# Minibinder variants against a helix-turn-helix domain protein

The target was a helix-turn-helix domain protein from Alphaproteobacteria.

Target sequence: MLAKMGQAQSSETTELRQAAGAWMREAREARGISQRELAKLLQLDYYTFISQLENGRGRIPPNRYRDWAEALGMDHKIFAKQLLMYYDPVTYEILFADDVTAAGHQEG

Starting binder sequence: SDEEELQELFDFARKLIEQGEELEKRNPDSEIVKRIKVVKNAVKVLLEMWERGEVPEGDEVDYFDKFFSLVLELNALIKEEKAIEAAQ

Predicted starting complex, target first:
């Protein structure tokens, strides 16, 4: 199972995960809730899941995207599109290359 | 600190493993518990890899992606099984 761990990640991948974490923190703070409150909404018993995600460790699994979007008070499509940019920028660029704002300034 | 919060997350994962083991004893024929066993054992492998220093710095993104996914699933499975028990 862990033999599927990838090769050494680029600094670009690490930076994108840190940016995803910062974006999630901003979204949570805009909703006015603590890490512990968000964890409770998501049925996560420890807030440390949220704190580690906000520090760039881990990712939101795709089957929880709707739960996270709802807990953060965000439109499902906007949320999923933004996460695609952070988690799979190659696919994001293929799908949205004609959008001059695809670099994360525009939702939608 | 970030390192302390990571250890708290690892400790939480260890508690989930213990709960899974208890459910394996109580409800060995449960289909949910059979899945708990598989996921719990995968989490144990990941914890052991980290403790042994077997996760190179360049693999940490993939490691935590897998770790988070498995712990979230394990927690959800344990909650589901406990809810079924409570309804009996």
């Amino acid at each position: 199972m862990l033999a599927k761990m990838g090769q050494a990640q680029s600094s670009e991948t690490t930076e994108l995960r840190q940016a995803a974490g910062a974006w999630m923190r901003e979204a949570r703070e805009a909703r006015g809730i603590s890490q512990r409150e968000l964890a409770k909404l998501l049925q996560l018993d420890y807030y440390t899941f949220i704190s580690q995600l906000e520090n760039g460790r881990g990712r939101i699994p795709p089957n929880r995207y709707r739960d996270w979007a709802e807990a953060l008070g965000m439109d499902h499509k906007i949320f999923a599109k933004q996460l695609l940019m952070y988690y799979d920028p190659v696919t994001y660029e293929i799908l949205f290359a004609d959008d001059v704002t695809a670099a994360g300034h525009q939702e939608g | 600190s970030d390192e302390e919060e990571l250890q708290e997350l690892f400790d939480f994962a260890r508690k989930l493993i213990e709960q899974g083991e208890e459910l394996e004893k109580r409800n060995p024929d449960s289909e949910i518990v059979k899945r708990i066993k598989v996921v719990k054992n995968a989490v144990k492998v990941l914890l052991e890899m980290w403790e042994r220093g077997e996760v190179p710095e360049g693999d940490e993104v993939d490691y935590f992606d897998k770790f988070f996914s498995l712990v979230l699933e394990l927690n959800a499975l344990i909650k589901e099984e406990k809810a079924i028990e409570a309804a009996q």

All structures and binding outcomes here were predicted from modelled target–binder complexes, not measured.

## p.Val61Tyr

By the model's reckoning, the p.Val61Tyr mutant was a far weaker binder than the parent sequence, meaning the best design so far. Val61, in binder helix 3, had rested against target Thr13 and Arg17. With tyrosine there, the binder could not be placed reliably, perhaps because a rigid ring fitted poorly against that target helix. Val61 stayed.

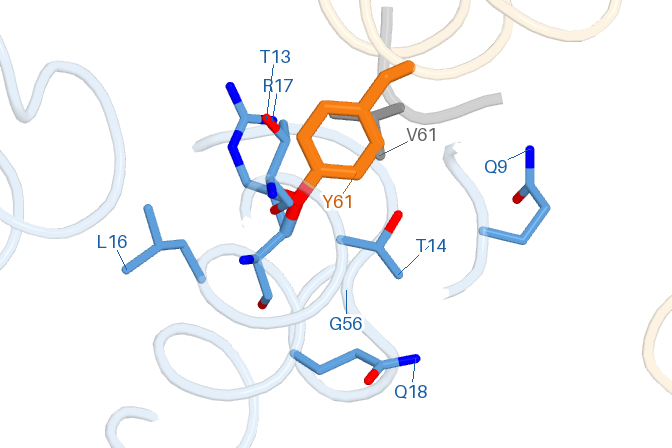
The p.Val61Tyr swap, with the old side chain gray, the new one orange, and target residues including Thr13, Thr14 and Arg17 blue. The close-ups each come from a single predicted structure, whose polar contacts are dashed; only those that persist from model to model count as bonds in the text.

## p.Asp65Gly

The p.Asp65Gly swap seemed to hurt predicted binding badly and was dropped. Asp65, in binder helix 3, had formed a salt bridge with target Arg17 and lain against target Arg59. The mutant gave no dependable complex. Glycine removed a negative charge beside these arginines and may also have loosened the helix.

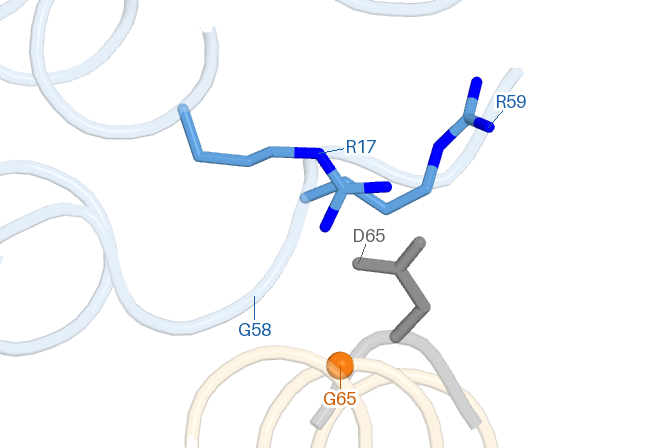
Binder p.Asp65Gly with target Arg17, Gly58 and Arg59.

## p.Met49Ala

For the p.Met49Ala mutant, the computed affinity improved, and Ala49 entered the parent sequence. Neither methionine nor alanine at this position in binder helix 2 touched the target consistently, so the contacts did not explain the gain. Alanine's preference for helices may have benefited the binder's own fold.

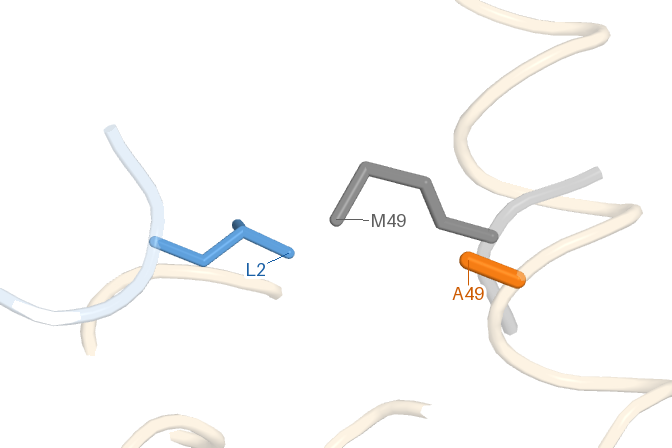
Binder p.Met49Ala with target Leu2.

## p.Glu8Trp

The model's best guess was that p.Glu8Trp left binding about unchanged. In binder helix 1, Glu8 had leaned on target Tyr46. Tryptophan kept that contact and also reached target Thr48, but covering more surface brought no evident advantage. Glu8 was retained.

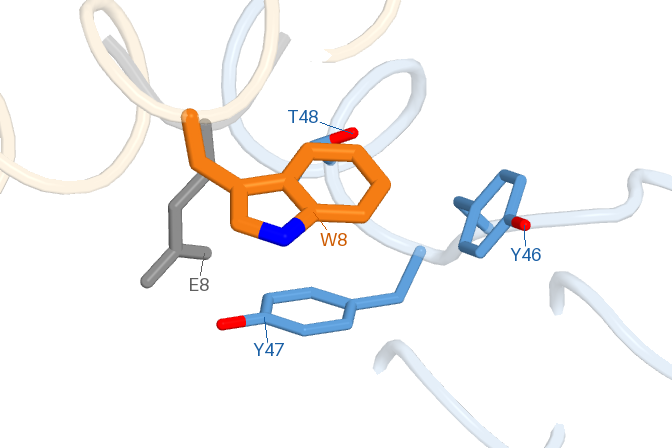
Binder p.Glu8Trp with target Tyr46, Tyr47 and Thr48.

## p.Val61Trp

The p.Val61Trp mutant's predicted affinity for the target decreased, and the swap was set aside. In the current parent sequence, Val61 sat against target Thr13, Thr14 and Arg17. Tryptophan reached target Ser10 but gave up Thr14. Together with the tyrosine result, this suggested that the site suited aromatic rings poorly. Size alone was not the explanation, since the larger tryptophan cost less, albeit in a different parent sequence.

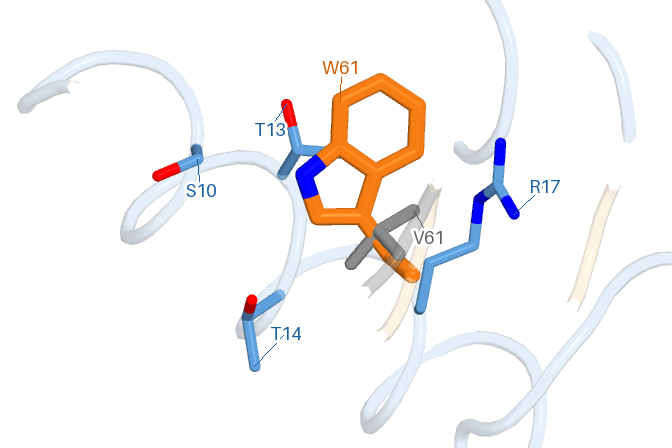
Binder p.Val61Trp with target Ser10, Thr13, Thr14 and Arg17.

## p.Asp65Thr

As modelled, the p.Asp65Thr mutant was a much weaker binder than the parent sequence. It had no well-defined position on the target. Threonine offered a hydroxyl but no charge to replace the salt bridge to target Arg17, and its branched side chain may have been awkward in binder helix 3. Asp65 remained.

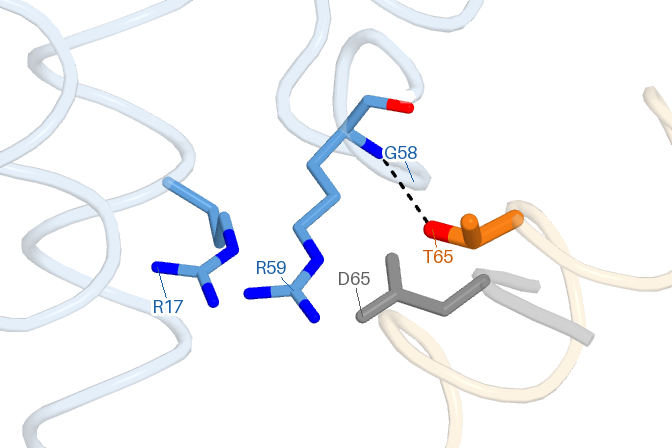
Binder p.Asp65Thr with target Arg17, Gly58 and Arg59.

## p.Phe12Asn

The p.Phe12Asn swap appeared to help predicted binding and was carried forward. Phe12, in binder helix 1, had packed against target Tyr46 and Phe49. Asparagine still met Tyr46, left Phe49 and formed a hydrogen bond to target Thr48.

Nearby, binder Leu16 came against target Tyr46 and Phe49, and binder Leu6 reached target Arg57. Binder Glu8 lost touch with target Tyr46, as did binder Phe68 with target Gln52. The smaller, polar side chain may have let helix 1 settle differently while giving the threonine a partner.

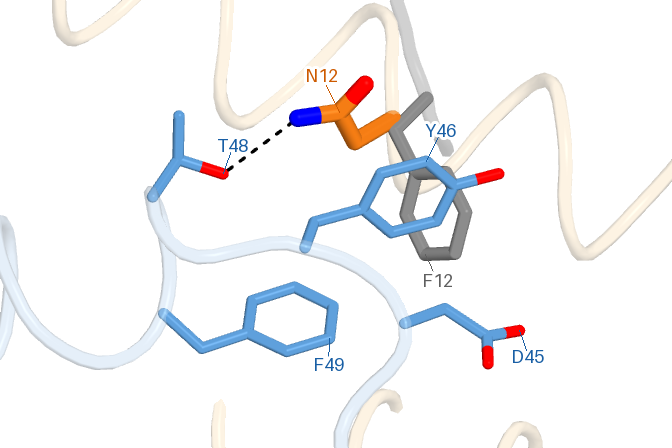
Binder p.Phe12Asn with target Asp45, Tyr46, Thr48 and Phe49.

## p.Leu16Ile

For the p.Leu16Ile mutant, the expected affinity held steady. Both leucine and isoleucine at this position in binder helix 1 lay against target Tyr46 and Phe49. These rings apparently accepted a hydrophobic side chain of this size with either branching pattern. The parent sequence kept Leu16.

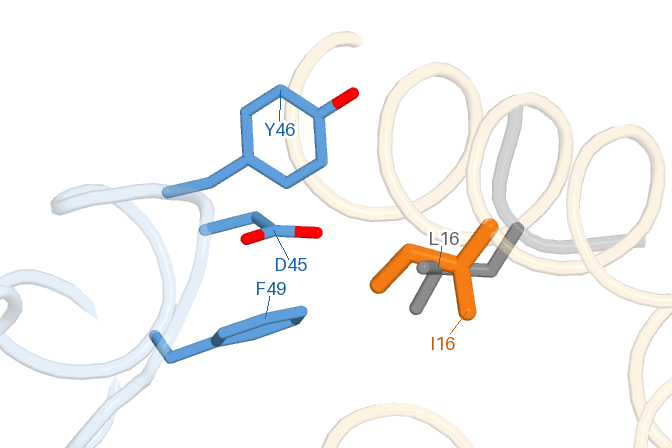
Binder p.Leu16Ile with target Asp45, Tyr46 and Phe49.

## p.Glu5Arg

The prediction was that p.Glu5Arg weakened binding severely, so Glu5 stayed. This glutamate in binder helix 1 was hydrogen-bonded to target Asn55 in the parent sequence, and to target Ser51 in the starting design. With arginine, no trustworthy arrangement of the two chains emerged. Its greater length, its reversed charge or its inability to accept such a hydrogen bond could each have been responsible.

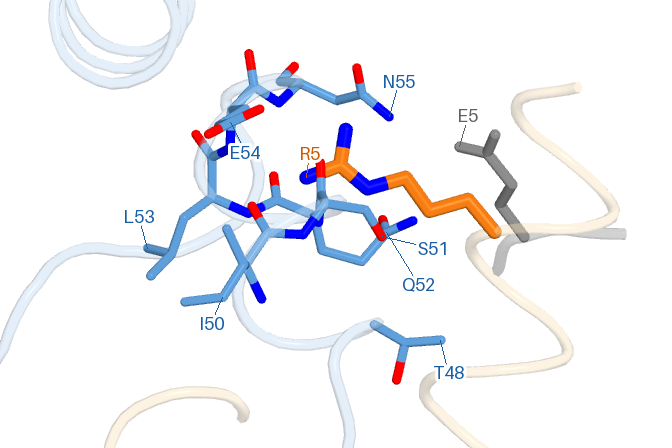
Binder p.Glu5Arg laid onto the parent sequence's pose, with target residues including Ser51, Gln52 and Asn55.

## p.Leu9Tyr

The p.Leu9Tyr mutant's modelled affinity for the target increased, and it became the parent sequence. Leu9, in binder helix 1, had touched target Phe49 and Gln52. Tyrosine held both and extended to target Thr48, so a broad ring with a polar tip plausibly suited this partly aromatic, partly polar patch.

Binder Glu8 also gained packing and a hydrogen bond with target Tyr47, and binder Phe68 met target Arg59, while binder Leu16 lost its contact with target Phe49.

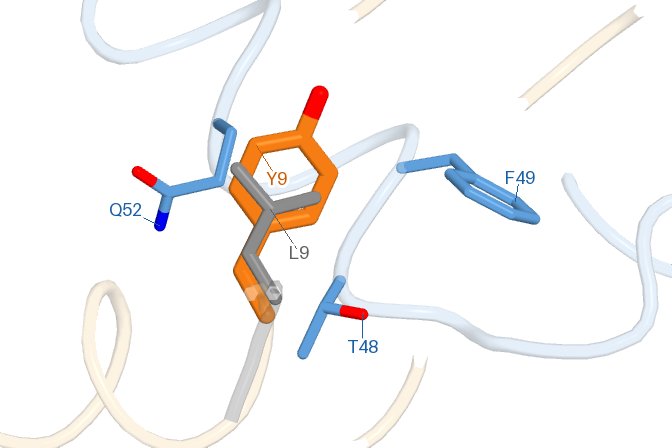
Binder p.Leu9Tyr with target Thr48, Phe49 and Gln52.

## p.Asp65Ser

By the model's estimate, the p.Asp65Ser mutant bound far more weakly than the parent sequence, and it was discarded. Like glycine and threonine, serine left the binder's placement uncertain. These replacements differed in shape and flexibility, but all lacked aspartate's carboxylate, which pointed to the charge beside target Arg17 and Arg59 as the feature that mattered.

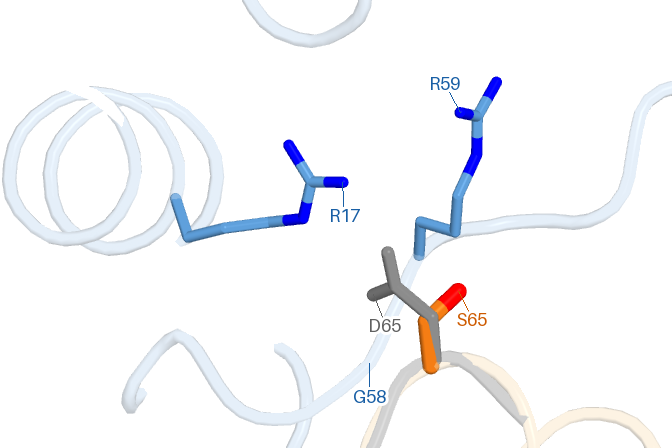
Binder p.Asp65Ser laid onto the parent sequence's pose, with target Arg17, Gly58 and Arg59.

## p.Val71Ala

The p.Val71Ala swap seemed to help computed binding and joined the parent sequence. Alanine, in binder helix 3, touched target Phe49 just as valine had. The difference appeared a helical turn away, where binder Phe68 gained contacts with target Pro61 and Trp68. Trimming the side chain may have allowed a closer approach, and alanine may also have steadied the helix.

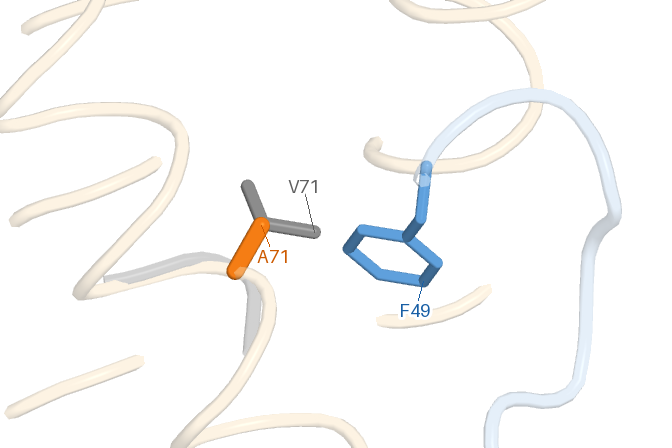
Binder p.Val71Ala with target Phe49.

## p.Phe68Glu

For the p.Phe68Glu mutant, the predicted affinity declined steeply. Phe68, in binder helix 3, had nestled among target Phe49, Leu53, Gly58, Arg59, Pro61 and Trp68. The mutant yielded no convincing complex. Glutamate probably could not fill this largely nonpolar site or repay the cost of burying its charge, even with an arginine nearby. Phe68 was kept.

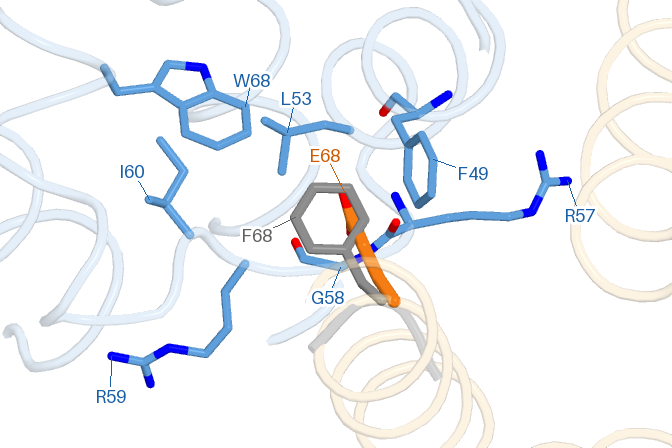
Binder p.Phe68Glu laid onto the parent sequence's pose, with target residues including Phe49, Leu53, Gly58, Arg59 and Trp68.

## p.Lys15Glu

The model suggested that p.Lys15Glu left binding essentially unchanged, and Lys15 stayed. This lysine in binder helix 1 had rested on target Tyr46. Glutamate did the same and added a hydrogen bond to it. That bond may have done little more than replace one to water, and the position showed no clear preference between the two charges.

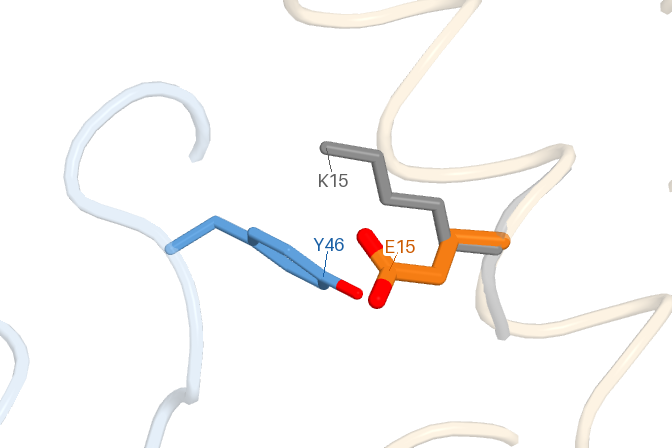
Binder p.Lys15Glu with target Tyr46.

## p.Asn75Leu

The p.Asn75Leu mutant's computed affinity for the target fell sharply, and the swap was not adopted. Asn75, in binder helix 3, had hydrogen-bonded to both the backbone and side chain of target Asp45, while packing against that residue and target Phe49. With leucine, the binder found no reliable seat. Although similar in size, leucine had no side-chain amide and presumably left the polar groups of this target loop without a partner.

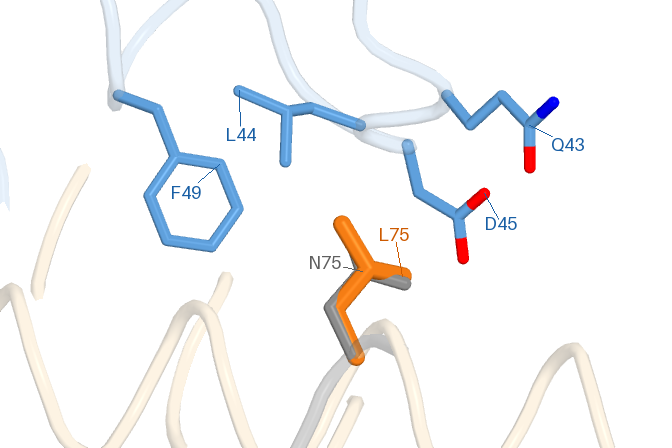
Binder p.Asn75Leu laid onto the parent sequence's pose, with target Gln43, Leu44, Asp45 and Phe49.

## p.Val61Leu

By the model's reckoning, the p.Val61Leu mutant was about as good a binder as the parent sequence. Leucine preserved valine's contacts with target Thr13, Thr14 and Arg17, although binder Phe68 lost touch with target Pro61. The site seemed to tolerate a somewhat larger aliphatic side chain better than it had the aromatic ones. Val61 was retained.

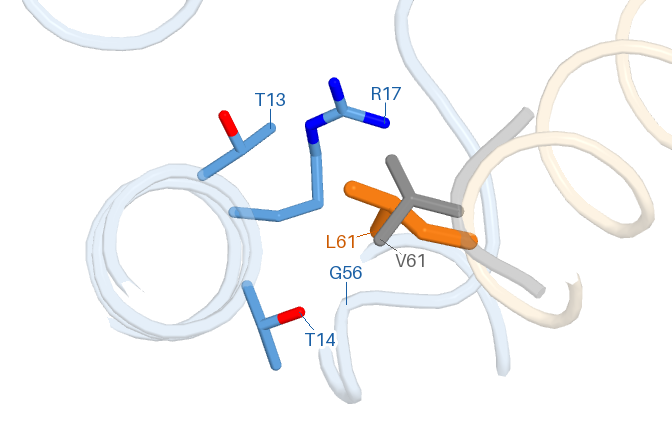
Binder p.Val61Leu with target Thr13, Thr14, Arg17 and Gly56.

## p.Leu9Tyr/p.Phe12Asn/p.Met49Ala/p.Val71Ala

The best design overall carried these four swaps and was predicted to bind far better than the starting design.

Final binder sequence: SDEEELQEYFDNARKLIEQGEELEKRNPDSEIVKRIKVVKNAVKVLLEAWERGEVPEGDEVDYFDKFFSLALELNALIKEEKAIEAAQ

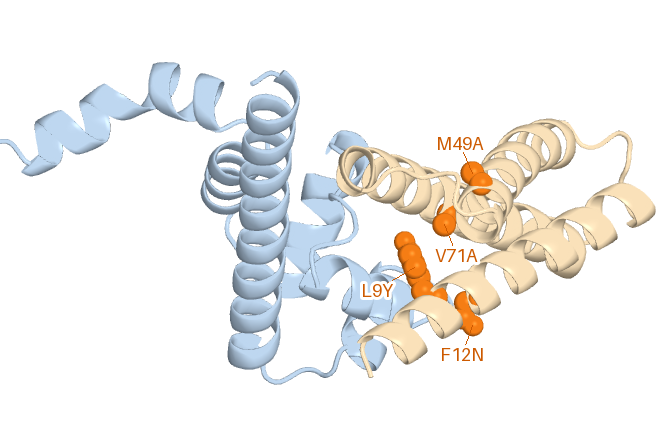
The whole final complex, with the target pale blue, the binder pale orange and the side chains that differ from the start as orange spheres.

## What the predictions favored

Binder helices 1 and 3 carried the interface, and both met target Phe49. On helix 3, the predictions favored a negative charge at Asp65, facing target Arg17 and Arg59; a large hydrophobic ring at Phe68, among target Phe49, Leu53, Pro61 and Trp68; and a hydrogen-bonding amide at Asn75, against target Asp45. They also preferred valine or leucine at binder position 61 and a small alanine at 71. Binder Leu72 added hydrophobic packing, and binder Asp2 and Lys79 formed salt bridges with target Arg57 and Asp45 respectively, but these positions were never varied.

On binder helix 1, the predictions favored tyrosine at 9, across target Thr48, Phe49 and Gln52, and a compact, polar asparagine at 12, beside target Thr48. Glutamate was strongly preferred to arginine at 5, although it was not among the final complex's contacts. Binder positions 8, 15 and 16 each tolerated the swap tried. On helix 2, alanine was favored at 49 without any steady target contact.

The predictions argued against uncharged residues at binder position 65, aromatic rings at 61, an acid at 68, a nonpolar side chain at 75 and arginine at 5. Extra contacts alone did not ensure better predicted binding, and three of the four retained swaps made a side chain smaller.